# Side-chain replacements in a minibinder against CynR

The binder covered a largely helical surface of CynR, an HTH-type transcriptional regulator from Silicimonas sp., where a hydrophobic patch lay among charged side chains. All structures and effects on binding described here were computed, not measured, and may be mistaken.

Target sequence: MNPLTMKHLRYFEALARLGHFGRAAEDCAITQPALSMQIRELEEIVGAPLVERAARQIRLTALGEDFAARARDPARGRRAG

Starting 69-residue binder: SYEEAVEEALEYFKEENGFSEEVERKVRRIYRAAMEAFDKSSEGTTGDYKLMVAFLEFILEQLVKEENQ

Co-folded model of the target and the binder:
Amino acid sequence: MNPLTMKHLRYFEALARLGHFGRAAEDCAITQPALSMQIRELEEIVGAPLVERAARQIRLTALGEDFAARARDPARGRRAG
Amino acid sequence: SYEEAVEEALEYFKEENGFSEEVERKVRRIYRAAMEAFDKSSEGTTGDYKLMVAFLEFILEQLVKEENQ
């Protein structure tokens, strides 16, 4: 059981914003393996992948894009659609 | 308190979407974990709060979608 931490959320936000594991890890002042492990833990908590690791550049899954968009501009009068 | 805010948000989503007791239990567990994570952060920045809220809304919508598929 992996308890959720604010680090999970901050690290994912940085990864989504910077688009690169190396740059995100530097921004967060941790190693790339540590960042990758935190993202995997977040994916376990969510129950689905958020990042596609097969691409040369990181690409978020559709689910990961949805979360990243909310993290970028949460709750600014968003109406139920 | 933020616990009261979480309960209010859950009731709102339940009235809007409806979800089973099983989904509600998962949602409440995740909400408590998120609230505990935020409380332990101690820095409690506005950015952290917004990020926590975004995550909770995201999870709730995903669990509701899975139930309704």

The binder's third helix made most of the contacts, with its second helix and the intervening loop alongside. Each mutant was made from, and compared with, the best design so far, called the working design.

## Phe38Ile

Phe38Ile, in the second helix, was predicted to be tolerated. Phenylalanine had packed against target Met6, which isoleucine only grazed. Binder Met52 gained contacts with target Leu4 and Leu9, perhaps compensating. With no clear gain, Phe38 was kept.

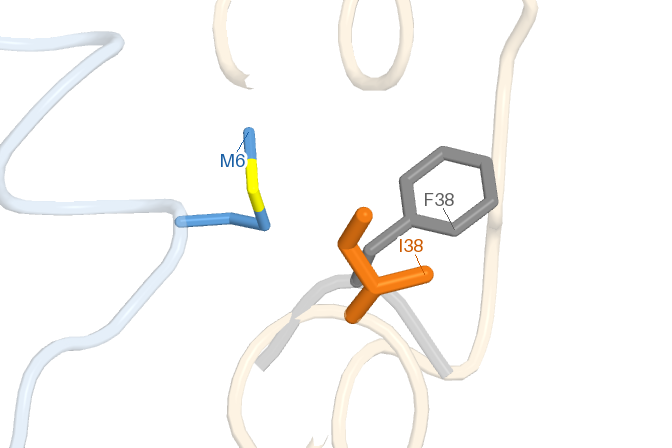
Phe38Ile beside target Met6, with the old side chain gray, the new one orange and target residues blue. Only one of the repeated predictions is pictured each time, with dashes for its possible hydrogen bonds; the text counts only contacts that most of the models share.

## Phe38Tyr/Phe55Ala

The predicted effect of Phe38Tyr/Phe55Ala was negative. Binder Phe55, in the third helix, had nestled among target Leu4, Leu9, Leu42, Val46 and Phe67, and the mutant could not be placed reliably on the target. Shrinking that ring to a methyl group was a plausible cause, although the hydroxyl added at position 38 may have contributed.

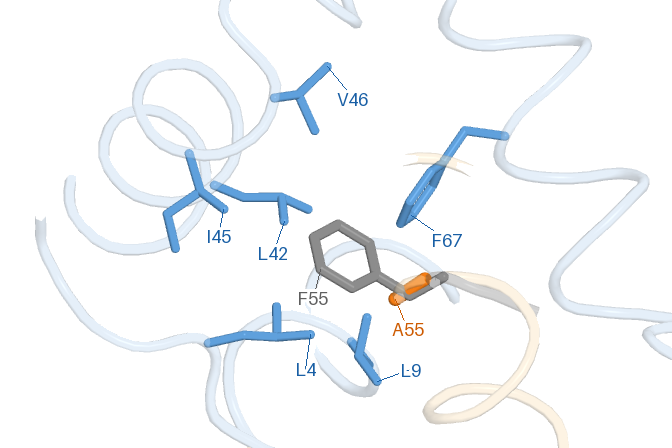
Phe55Ala among target Leu4, Leu9, Leu42, Ile45, Val46 and Phe67.

## Leu51Lys

Leu51Lys, in the third helix, was predicted to be damaging. Leucine had lain against target Met6, Leu9, Arg10, Glu13 and Ala71, whereas lysine left the binding arrangement uncertain. Burying a charge beside nonpolar groups and Arg10 probably cost more than nearby Glu13 could repay.

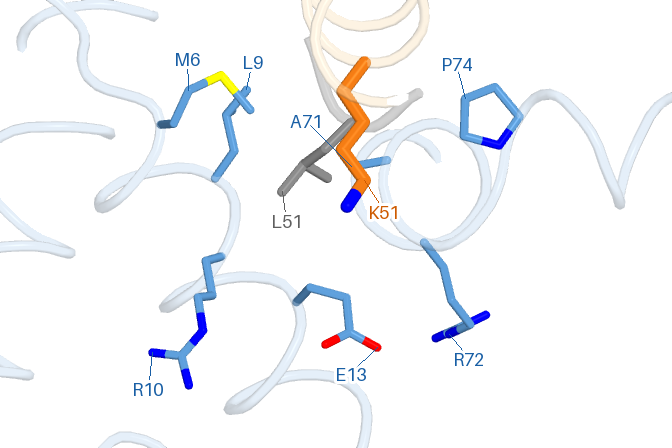
Leu51Lys with target Met6, Leu9, Arg10, Glu13 and Ala71.

## Glu61Asp/Gln62His

Together, Glu61Asp/Gln62His, late in the third helix, were predicted to be highly advantageous. The shorter aspartate kept the salt bridge to target Arg70 and remained near the like charge of Asp66. Histidine still packed against target Leu63 but lost glutamine's hydrogen bond to Asp66, while binder Leu51 gained contact with target Phe67.

These modest shifts did not readily explain so large a gain, and neither replacement was tested alone. The double mutant became the working design.

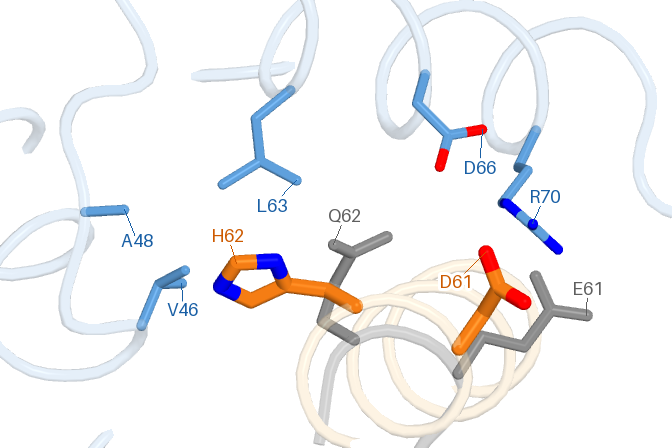
Glu61Asp/Gln62His near target Leu63, Asp66 and Arg70.

## Lys50Arg

Lys50Arg was predicted to be tolerated. Lysine, in the third helix, had rested on target Pro74; arginine preserved the charge but made no persistent contact. The proline contact therefore seemed dispensable, though with nothing gained, Lys50 stayed.

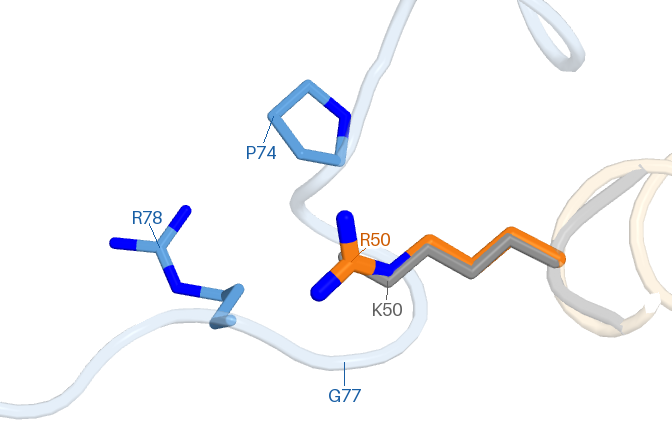
Lys50Arg near target Pro74, Gly77 and Arg78.

## Phe55Leu

For Phe55Leu, the predicted effect was strongly negative. With leucine in place of the ring that had reached from target Leu4 to Phe67, no dependable complex emerged. Since leucine is also hydrophobic, the pocket appeared to need phenylalanine's size or flat shape as well.

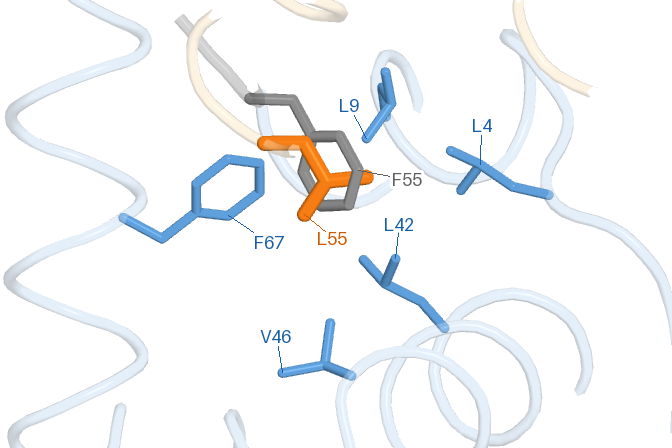
Phe55Leu among target Leu4, Leu9, Leu42, Val46 and Phe67.

## Met52Ser

Met52Ser, in the third helix, was predicted to be damaging. Both side chains only brushed target Met6 and Leu9, so the contacts offered little explanation. Serine, being small, polar and a poorer helix former, may have weakened the binder's own structure.

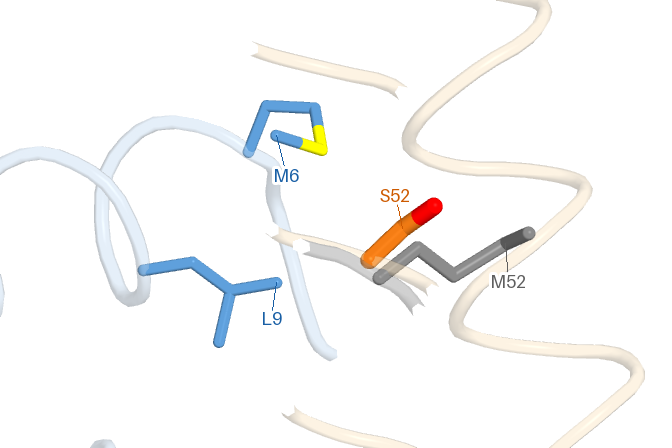
Met52Ser beside target Met6 and Leu9.

## Arg29His/Leu51His

Arg29His/Leu51His was predicted to be severely damaging, and the mutant had no well-defined position on the target. Arg29, in the second helix, had made no lasting contact, whereas Leu51 had packed against target Met6, Leu9, Arg10, Glu13 and Phe67. A polar ring at position 51 was the likelier culprit, though the pairing left this unproven.

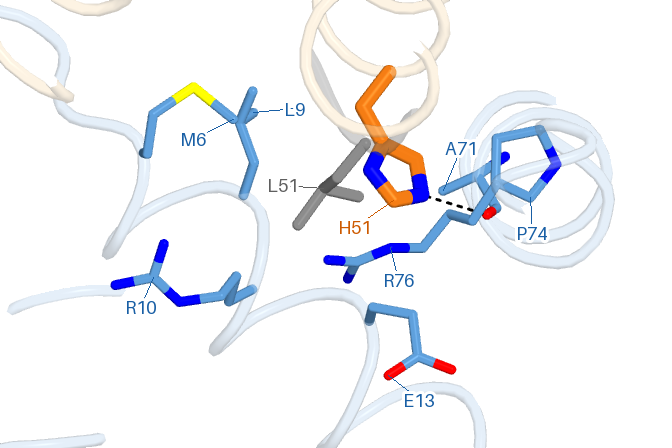
Leu51His with target Met6, Leu9, Arg10 and Glu13.

## Ile30Met/Ala34Ser

The predicted effect of Ile30Met/Ala34Ser, both in the second helix, was neutral. The longer methionine packed against target Ile45, which isoleucine had scarcely reached, while serine, like alanine, just skimmed target Leu4. The extra packing brought no net benefit, and the pair was not retained.

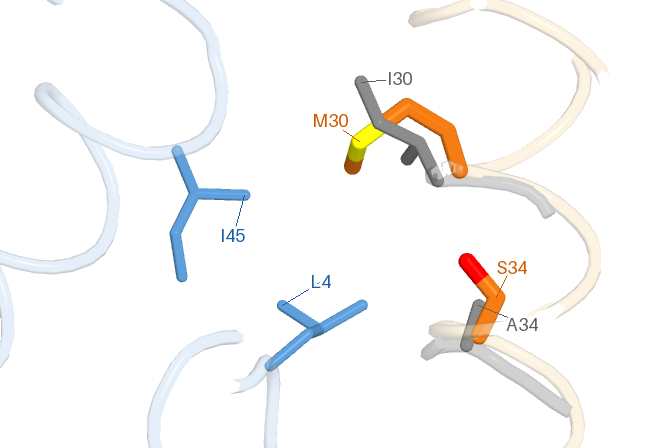
Ile30Met/Ala34Ser beside target Leu4 and Ile45.

## Phe38Ala

Phe38Ala was predicted to be damaging. Alanine lost the ring's contact with target Met6, although binder Met52 gained packing against target Leu9. Given that isoleucine had been tolerated, position 38 seemed to need hydrophobic bulk, but not necessarily a ring.

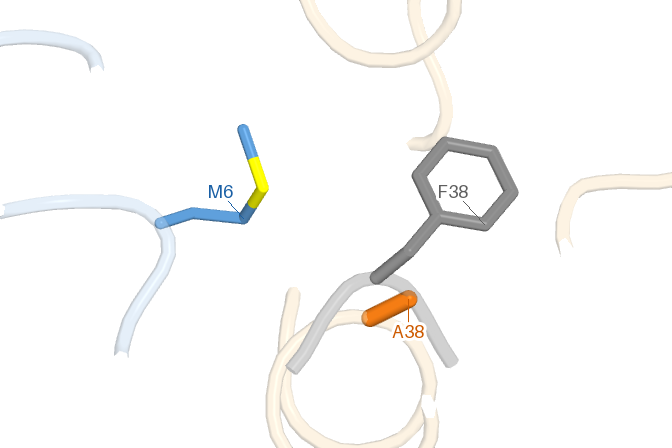
Phe38Ala beside target Met6.

## Phe58Arg

Phe58Arg, in the third helix, had a strongly negative predicted effect. Phenylalanine had covered target Val46, Leu63, Asp66 and Phe67; with arginine, the complex could not be modelled convincingly. Despite the acidic Asp66, this mostly nonpolar site was probably a poor home for a charge.

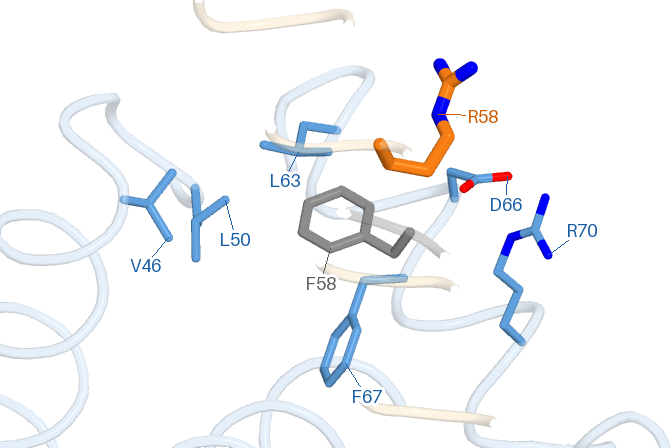
Phe58Arg with target Val46, Leu63, Asp66 and Phe67.

## Phe55Val

Phe55Val was predicted to be very damaging. The ring's packing in the pocket lined by target Leu9, Leu42 and Phe67 gave way to an uncertain binding arrangement. Valine is shorter than leucine and less suited to helices, and the result again suggested that smaller side chains underfilled this pocket.

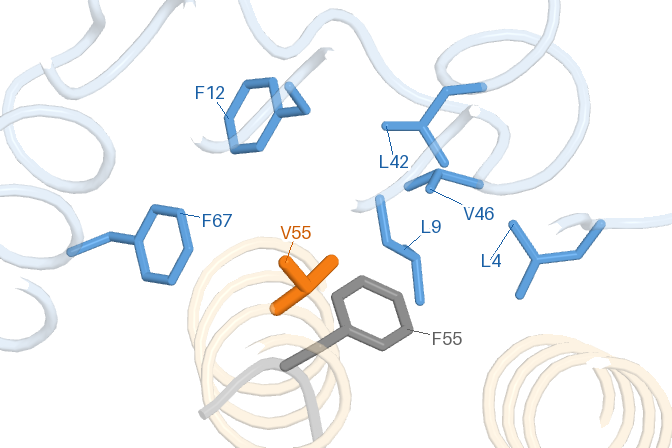
Phe55Val among target Leu4, Leu9, Phe12, Leu42, Val46 and Phe67.

## Lys26Gly/Lys50Leu

For Lys26Gly/Lys50Leu, the predicted effect was negative. Leucine kept the contact with target Pro74, and position 26 had no stable target contact before or after, so the contacts did not account for the loss. Glycine may have loosened the second helix, or the removal of positive charge may have mattered.

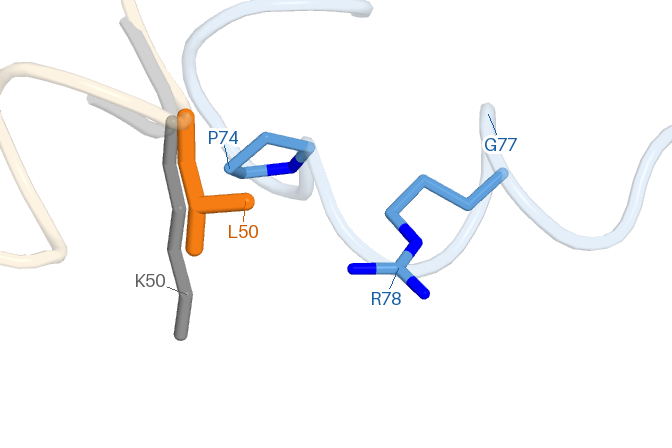
Lys50Leu near target Pro74, Gly77 and Arg78.

## Leu51Arg/Ala54Gln

Leu51Arg/Ala54Gln was predicted to be severely damaging, and no trustworthy placement was found. Arginine put a charge where leucine had met target Met6, Leu9 and Phe67, while glutamine added bulk where alanine had sat against target Arg70. Either could have disturbed the fit, though the result agreed with the earlier polar replacements of Leu51.

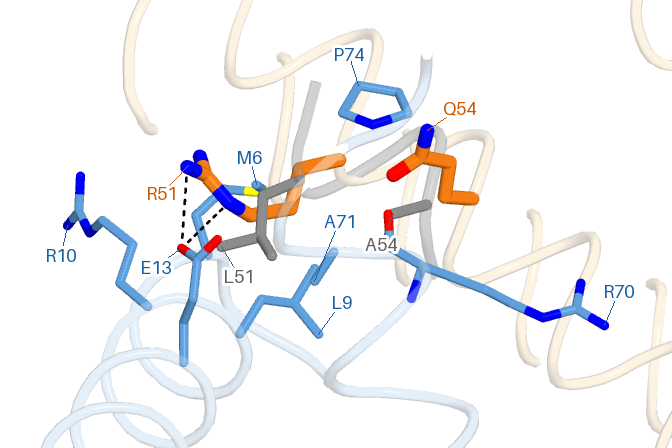
Leu51Arg/Ala54Gln with target Met6, Leu9, Arg10, Glu13 and Arg70.

## Gly47Arg

The predicted effect of Gly47Arg was strongly positive. Glycine, early in the third helix, had made no steady target contact. Arginine formed a salt bridge with target Glu13, apparently outweighing the nearby like charge of target Arg17, and may also have steadied the helix. Here a charge could find a partner without displacing a hydrophobic side chain. This mutant became the working design.

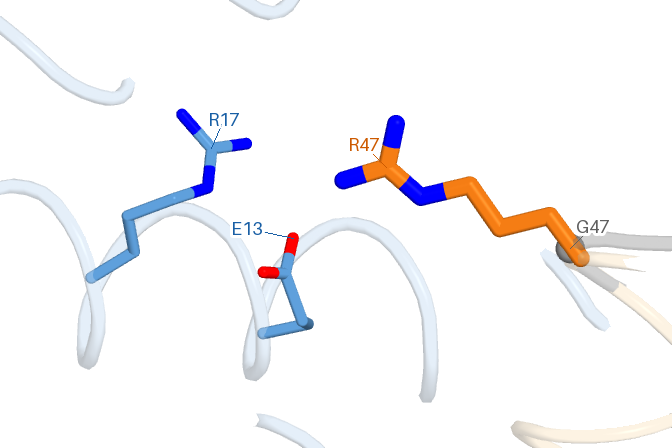
Gly47Arg with target Glu13 and Arg17.

## Glu43Gly/Phe58Ala

Glu43Gly/Phe58Ala was predicted to be damaging. Loop position 43 had no persistent target contact in either form. Alanine at 58 still touched target Asp66 and Phe67 but lost Val46 and Leu63, and binder Asp61 lost its salt bridge to target Arg70.

Binder Ala33, Ala54 and Glu57 gained contacts with target Leu4, Phe67 and Arg70, respectively, evidently without making up the deficit. The missing ring was the likelier cause, though the glycine's share was unknown.

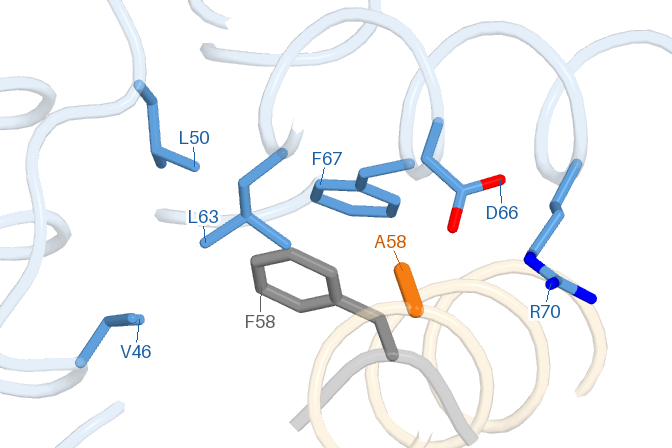
Phe58Ala with target Val46, Leu63, Asp66 and Phe67.

## The final design: Gly47Arg/Glu61Asp/Gln62His

The best design carried Gly47Arg/Glu61Asp/Gln62His. It was predicted to bind far better than the starting design, with a confidently modelled interface.

Final sequence: SYEEAVEEALEYFKEENGFSEEVERKVRRIYRAAMEAFDKSSEGTTRDYKLMVAFLEFILDHLVKEENQ

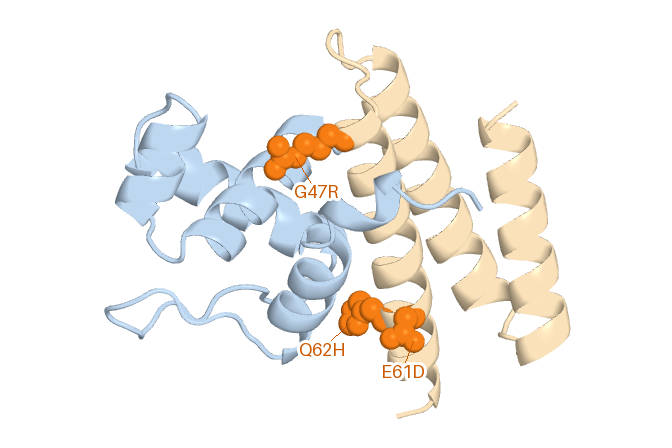
The final complex, with the target pale blue, the binder pale orange and the side chains that differ from the start as orange spheres.

## What the target wanted from a binder

The predictions favored a hydrophobic stripe along the binder's third helix: Leu51 against target Met6, Leu9 and Phe67, Phe55 in the pocket lined by Leu4, Leu9, Leu42, Val46 and Phe67, and Phe58 over Val46, Leu63 and Phe67. Position 38 did best with a bulky hydrophobic side chain, and methionine was preferred to serine at 52.

Charges were favored at the rim, where binder Arg47, Asp48 and Asp61 paired with target Glu13, Arg10 and Arg70, respectively. Of these, only Arg47 was tested alone; Asp61 was favored in combination with His62, which rested on target Leu63. The predictions argued against shrinking Phe55, even to another hydrophobic residue, and against placing a charge at 51 or 58.